User: The binder covers a surface built around the N-terminal helix and nearby loops of a nucleotidyltransferase family protein from Bacillaceae.

The target sequence is: MQKFVIERVANALNKEGIFWGIGGSHVLYKNGLGIQPNDIDLMIRIEDAKKAIDVMDRIAEEVPTERKAPFKTKSFKTYQMGSTSVDFMAGFALENDSGIYELILDQQSITYDHFHTPYTSLEDWFILYQLIPKKGEKADLIESYWKEYGVESPFLLERAFNQPLPERVKKRIHKCLSLKR

The starting binder, a nanobody, is: QVQLQESGGGLVQAGGSLRLSCAASGRTFSLVGMGWFRQAPGKEREFVAAVDFSGGTTYYADSVKGRFTISRDNAKNTVFLQMNSLKPEDTAVYYCAGEKKPESGGSDDDDFYWGKGTQVTVSS

Computed backbone of the complex, before any changes:
Amino acid sequence: MQKFVIERVANALNKEGIFWGIGGSHVLYKNGLGIQPNDIDLMIRIEDAKKAIDVMDRIAEEVPTERKAPFKTKSFKTYQMGSTSVDFMAGFALENDSGIYELILDQQSITYDHFHTPYTSLEDWFILYQLIPKKGEKADLIESYWKEYGVESPFLLERAFNQPLPERVKKRIHKCLSLKR
Amino acid sequence: QVQLQESGGGLVQAGGSLRLSCAASGRTFSLVGMGWFRQAPGKEREFVAAVDFSGGTTYYADSVKGRFTISRDNAKNTVFLQMNSLKPEDTAVYYCAGEKKPESGGSDDDDFYWGKGTQVTVSS
């Protein structure tokens, strides 16, 4: 059912010209990493948040949302579609010891599948999973994938240096960029 | 060999009804979701409806909600689409889709088994 839910949401959001992408564990799963996720993460460009909320309110049931550190996301909502949980995140951002790191959504960070469903990048989630508590194993899966296949979009890792990151994350990005060689 | 075979398409006047059937063979779909997509000439394939393995949860595209009803009979390995109050904009080839079970460790962009499609034409 999650695949049909993704297609239902993509049909609705794309028709309104909203700039968005599937995030989180579905990005890994699409690339053959990990197990099928239990929920769907929608990453929305902040400029489209209002339109995207109007769409989601029409097609899904909003349920209570818990906000936790380190999330500094500008608009954070949770929806239920049957047995599937759908997290809505516009202006996604994470606090760390060096400051606030923001997910940049643009044409360079989005890839479309055969159904015109947009996905965010492994490069962005490699960084984000190092900043989300207890999610480091997912970053490890991405790194192991790159040891075998190489980094696909090195510039997405490189531009992350323009934002606040812990030194441990910066060092790890440098090591992954060397794998491309 | 997995096959999905649609039937029940045809020509109908606006305001009329059709019932599509999709019979699956070569494997059972009783543990996965099934659904319908459609493609009009010169347009991308679009989602129409889906139903979960139990028949208890359904989804509909906005353009068909309230007019179309999806259901399934797991004993017959079949999914149905009841289409009421048909409009000329419902004219399309309708495709049955069955969910593939995911495989760990691989890359696979095709999430569905597809039928060959059945033509539905709604005249004004």

How do they meet?

Expert: All structures and outcomes here are computed predictions, not measurements. Numbering runs sequentially along each chain, not by an antibody scheme.

The target's Phe4 lies among binder residues Phe37, Phe47, Ala50, Ala97 and Phe112. The target's Met1 rests against CDR2, while its Lys3 and Arg8 form salt bridges with binder aspartates. Each mutation is made on the best design so far, called the template.

User: Is Ser104His predicted to hold the target more firmly than the template does?

Expert: No, about as firmly. Serine and histidine both just graze the target's Gly34 from CDR3, so the ring seems to find little to grip. The binder's Glu99 gains packing on the target's Met1, without evident benefit, and the template stays.

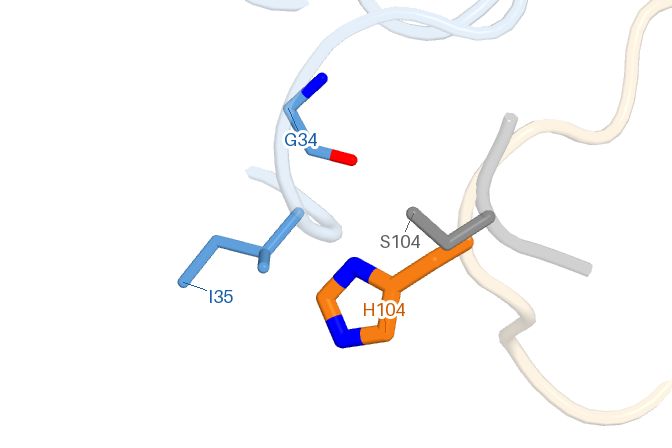
Ser104His near the target's Gly34 and Ile35, with the old side chain gray, the new one orange and target residues blue. The close-ups each come from a single predicted structure, whose polar contacts are dashed; the discussion ignores those that don't recur across predictions.

User: Does Asp111Tyr lose predicted affinity?

Expert: Yes, a great deal. In CDR3, Asp111 packs against the target's Lys3 and forms a salt bridge with it. The tyrosine design has no reliable pose, but losing the charge and adding bulk are plausible causes.

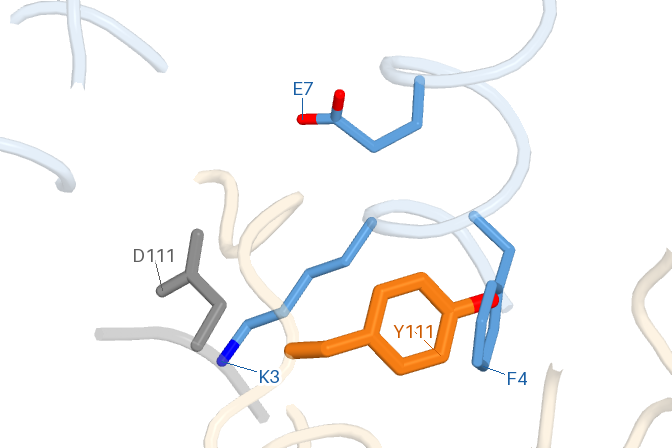
Asp111Tyr with the target's Lys3, Phe4 and Glu7.

User: What verdict do the predictions give Val51Pro?

Expert: Very unfavourable; modelled binding drops sharply. Val51 in CDR2 only brushes the target's Met1, so contacts explain little, and the variant cannot be placed confidently. Proline lacks a backbone NH and may distort the strand carrying the binder's Ala50 and Asp52.

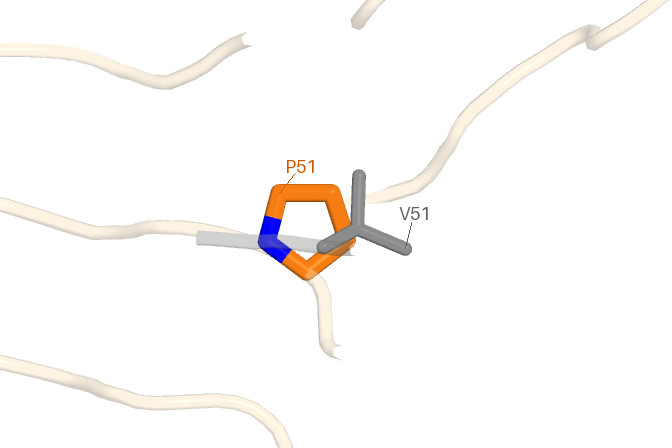
Val51Pro, with no target residue close enough to be drawn.

User: Would Gly35Val make the binder better?

Expert: Probably not; it looks far worse in the prediction. Gly35 in CDR1 lightly touches the target's Phe4, and no dependable pose emerges with valine. A side chain here probably takes space that the ring needs.

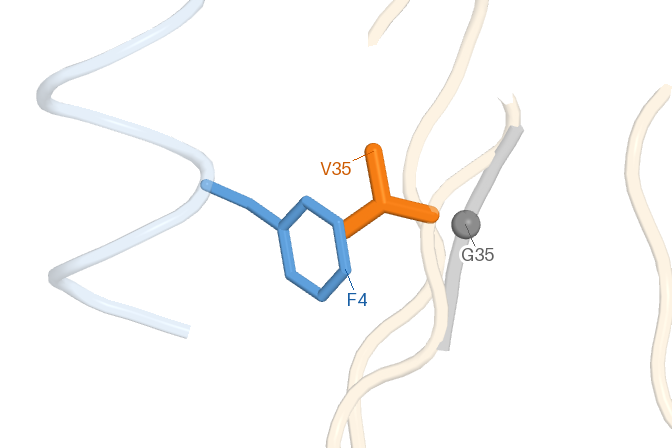
Gly35Val beside the target's Phe4.

User: Does Ala50Thr give better predicted affinity than the template?

Expert: No, poorer affinity. Ala50 in CDR2 packs its methyl group on the target's Phe4. The threonine design's pose is uncertain, though a branched, polar side chain may fit badly in this greasy spot.

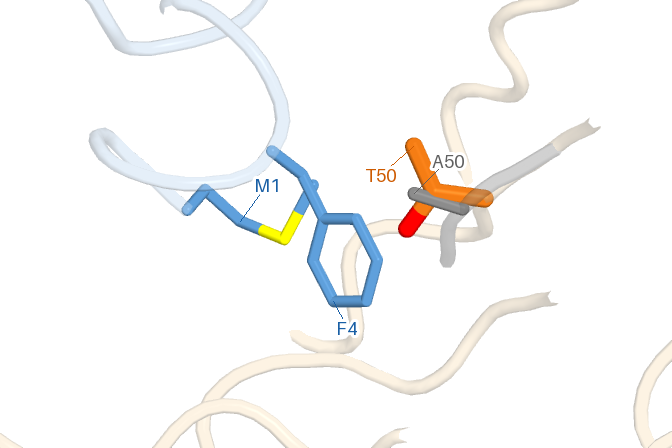
Ala50Thr with the target's Met1 and Phe4.

User: I'm curious whether Gly33Leu leaves the target more firmly bound in the model.

Expert: No, far less firmly. Gly33 in CDR1 skims the target's Met1 and Phe4, and leucine yields no trustworthy arrangement. Although it matches their hydrophobic character, there may be no room for it.

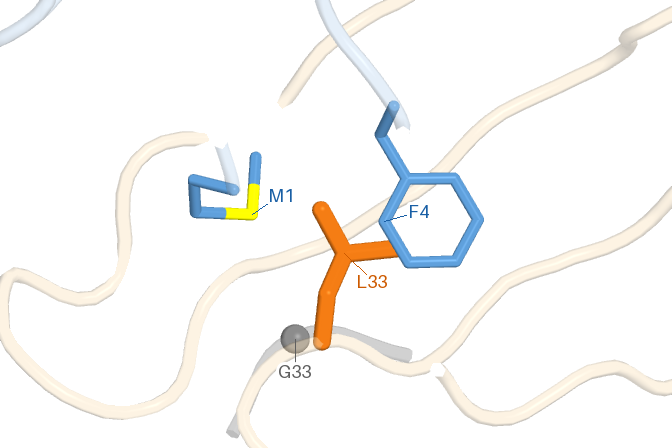
Gly33Leu with the target's Met1 and Phe4.

User: Is Tyr59Asp expected to lose affinity?

Expert: Yes, heavily. Tyr59 in CDR2 packs on the target's Met1, Val5 and Met81, and hydrogen-bonds to the backbone of Met81 and Gly82. The variant's placement is unresolved, but a short, charged aspartate is unlikely to cover that nonpolar patch or reach that backbone.

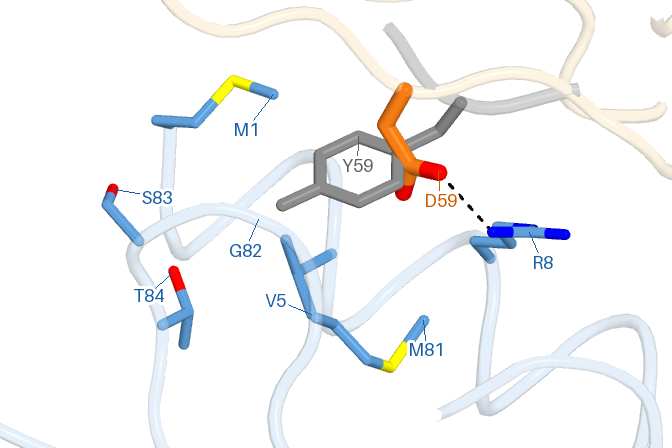
Tyr59Asp among the target's Met1, Val5, Arg8, Met81 and Gly82.

User: What is your verdict on Ala97Phe?

Expert: Strongly unfavourable; predicted binding goes down. Ala97, at the base of CDR3, already packs on the target's Phe4. With phenylalanine the model settles on no convincing complex, suggesting that the added ring competes for the same space.

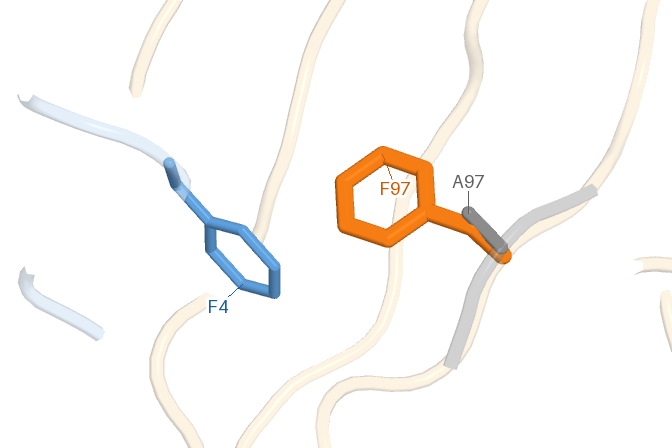
Ala97Phe beside the target's Phe4.

User: Would Gly106Lys improve the binder?

Expert: Probably not; its computed binding looks much worse. Gly106 in CDR3 makes a backbone-to-backbone hydrogen bond with the target's Gly32. Lysine leaves the pose in doubt, perhaps because that close approach needs glycine's small size or flexibility.

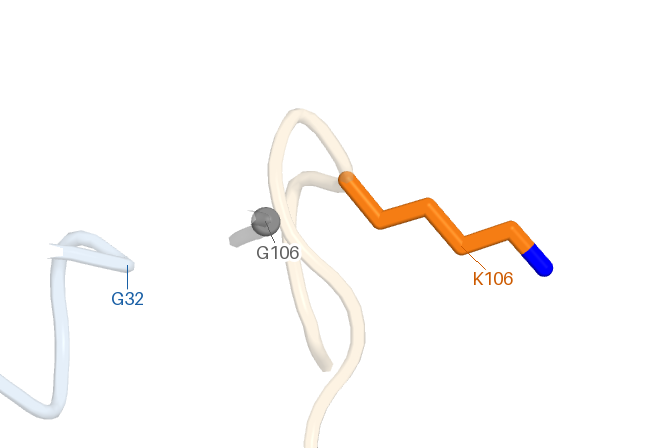
Gly106Lys near the target's Gly32.

User: Does Met34Ile give better modelled affinity than the template?

Expert: Yes, far better. At this CDR1 position, methionine and isoleucine both make only glancing contact with the target's Phe4. The gains appear elsewhere: the binder's Val32, Asp52 and Thr57 respectively pack on the target's Met1, hydrogen-bond to its Ser83 and pack on its Gly82. Position 34 usually faces the nanobody core, so isoleucine may reseat CDR1 and CDR2 from within. This design becomes the template.

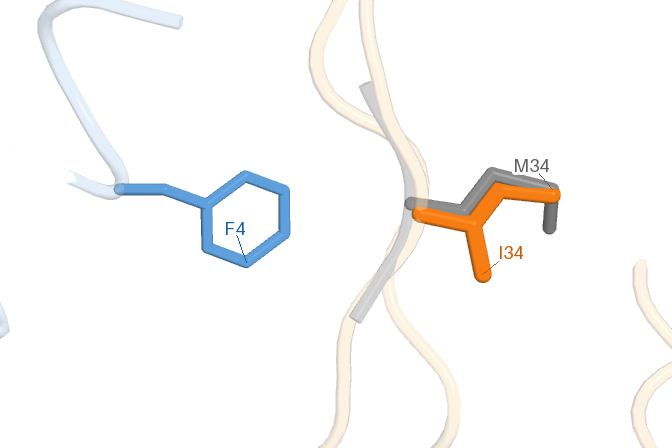
Met34Ile with the target's Phe4.

User: Is the target predicted to be held more firmly with Gly105Gln?

Expert: No, less firmly than by the new template. Gly105 in CDR3 grazes the target's Gly32 and Gly34, whereas glutamine hydrogen-bonds to its Tyr29. The contacts don't explain the loss; giving up glycine's backbone freedom may cost more than the bond returns.

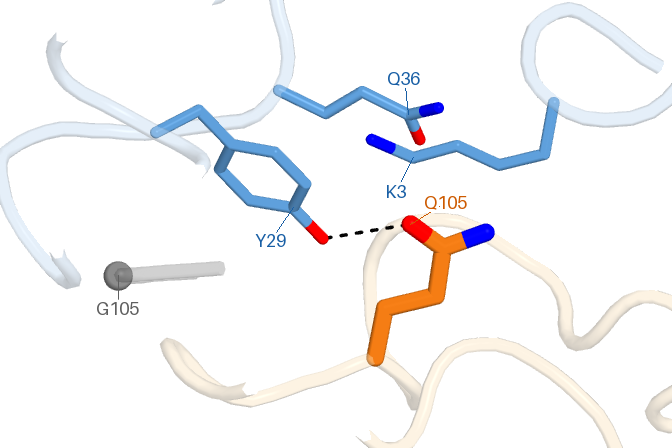
Gly105Gln with the target's Lys3, Tyr29 and Gln36.

User: Does the Asp52Glu design lose affinity?

Expert: No, it gains predicted affinity. Asp52 in CDR2 packs on the target's Met1 and hydrogen-bonds to Ser83. Glutamate keeps these contacts and also bonds to the Ser83 backbone, probably because the extra methylene carries the same charged group farther. The template now has both Met34Ile and Asp52Glu.

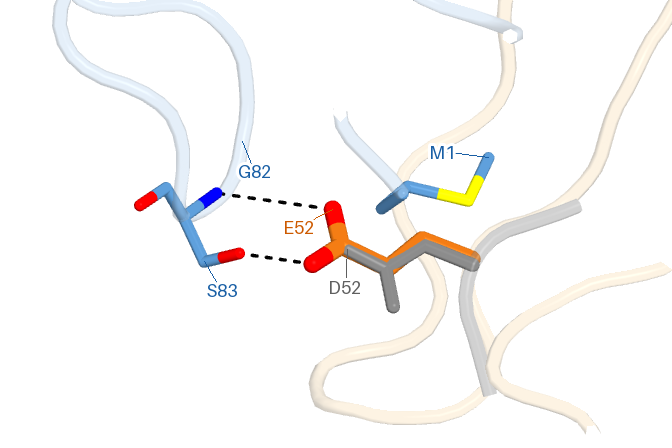
Asp52Glu with the target's Met1, Gly82 and Ser83.

User: What verdict would you give Gly35Phe?

Expert: Very unfavourable; computed binding falls steeply. The binder's glycine just meets the target's Phe4, and phenylalanine, like valine, gives no credible pose. Crowding would account for both.

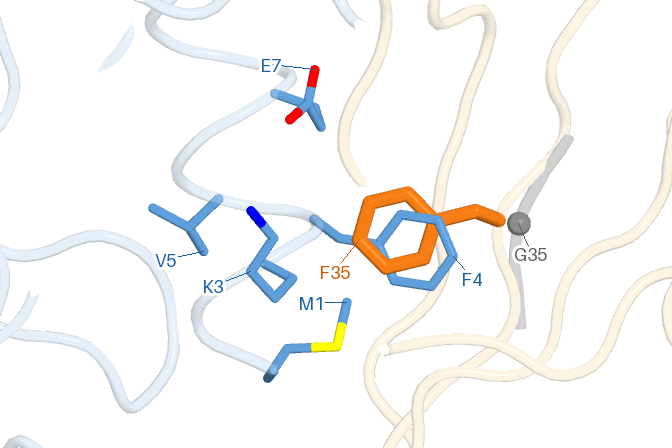
Gly35Phe with the target's Met1, Lys3, Phe4, Val5 and Glu7.

User: Would Gly35Leu make a better binder?

Expert: Probably not; it is predicted to be far worse. Glycine's light touch on the target's Phe4 again gives way to an uncertain complex. Valine, phenylalanine and leucine differ in shape yet fare alike, which points to a lack of space.

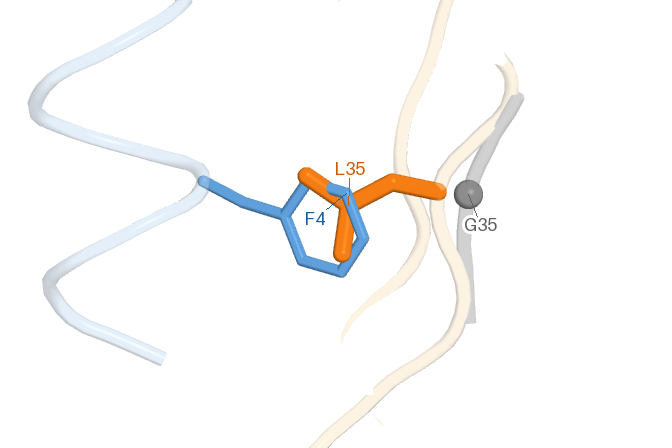
Gly35Leu beside the target's Phe4.

User: Does Pro102Leu give better predicted affinity than the template?

Expert: No, about equal affinity. Pro102 in CDR3 packs on the target's Gln36. Leucine instead packs on the target's Gln2, Tyr29 and Pro37, and its backbone hydrogen-bonds to Gln36. Losing proline's rigidity may offset the broader contact. The template keeps proline.

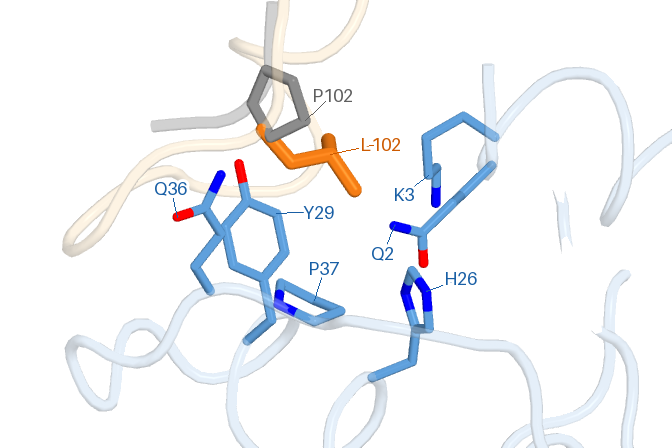
Pro102Leu among the target's Gln2, Tyr29, Gln36 and Pro37.

User: Which design comes out best overall?

Expert: The one carrying Met34Ile and Asp52Glu, which has a confidently modelled interface and is predicted to bind far better than the start.

Its sequence is: QVQLQESGGGLVQAGGSLRLSCAASGRTFSLVGIGWFRQAPGKEREFVAAVEFSGGTTYYADSVKGRFTISRDNAKNTVFLQMNSLKPEDTAVYYCAGEKKPESGGSDDDDFYWGKGTQVTVSS

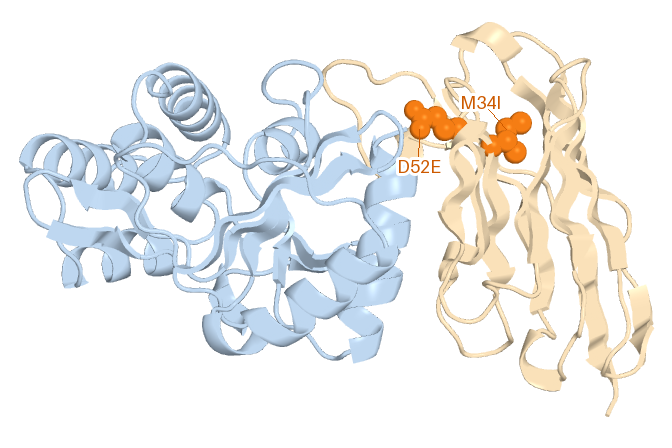
The whole final complex, with the target pale blue, the binder pale orange and the side chains that differ from the start as orange spheres.

User: What does this target want from a binder?

Expert: The predictions favor a snug hydrophobic pocket for the target's Phe4, with aromatic walls from the binder's Phe37, Phe47 and Phe112 and small residues at Gly33, Gly35, Ala50 and Ala97. Every enlargement tried at those small positions lowers predicted binding.

Around the pocket, they favor an aromatic Tyr59 over the target's Met1, Val5 and Met81, a glutamate at 52 reaching the target's Ser83, and isoleucine at 34, apparently as internal support. Aspartate is preferred to tyrosine at 111 beside the target's Lys3, although the final model shows packing there without the salt bridge. The binder's Asp62 pairs with the target's Arg8 and Arg58, Glu99 hydrogen-bonds to the target's N-terminal backbone, and Trp114 packs on the target's Phe115, though none of these is tested by mutation.

The predictions argue against proline at binder position 51 and for keeping the glycines at 105 and 106. Larger side chains at 102 and 104 are tolerated but bring no expected gain.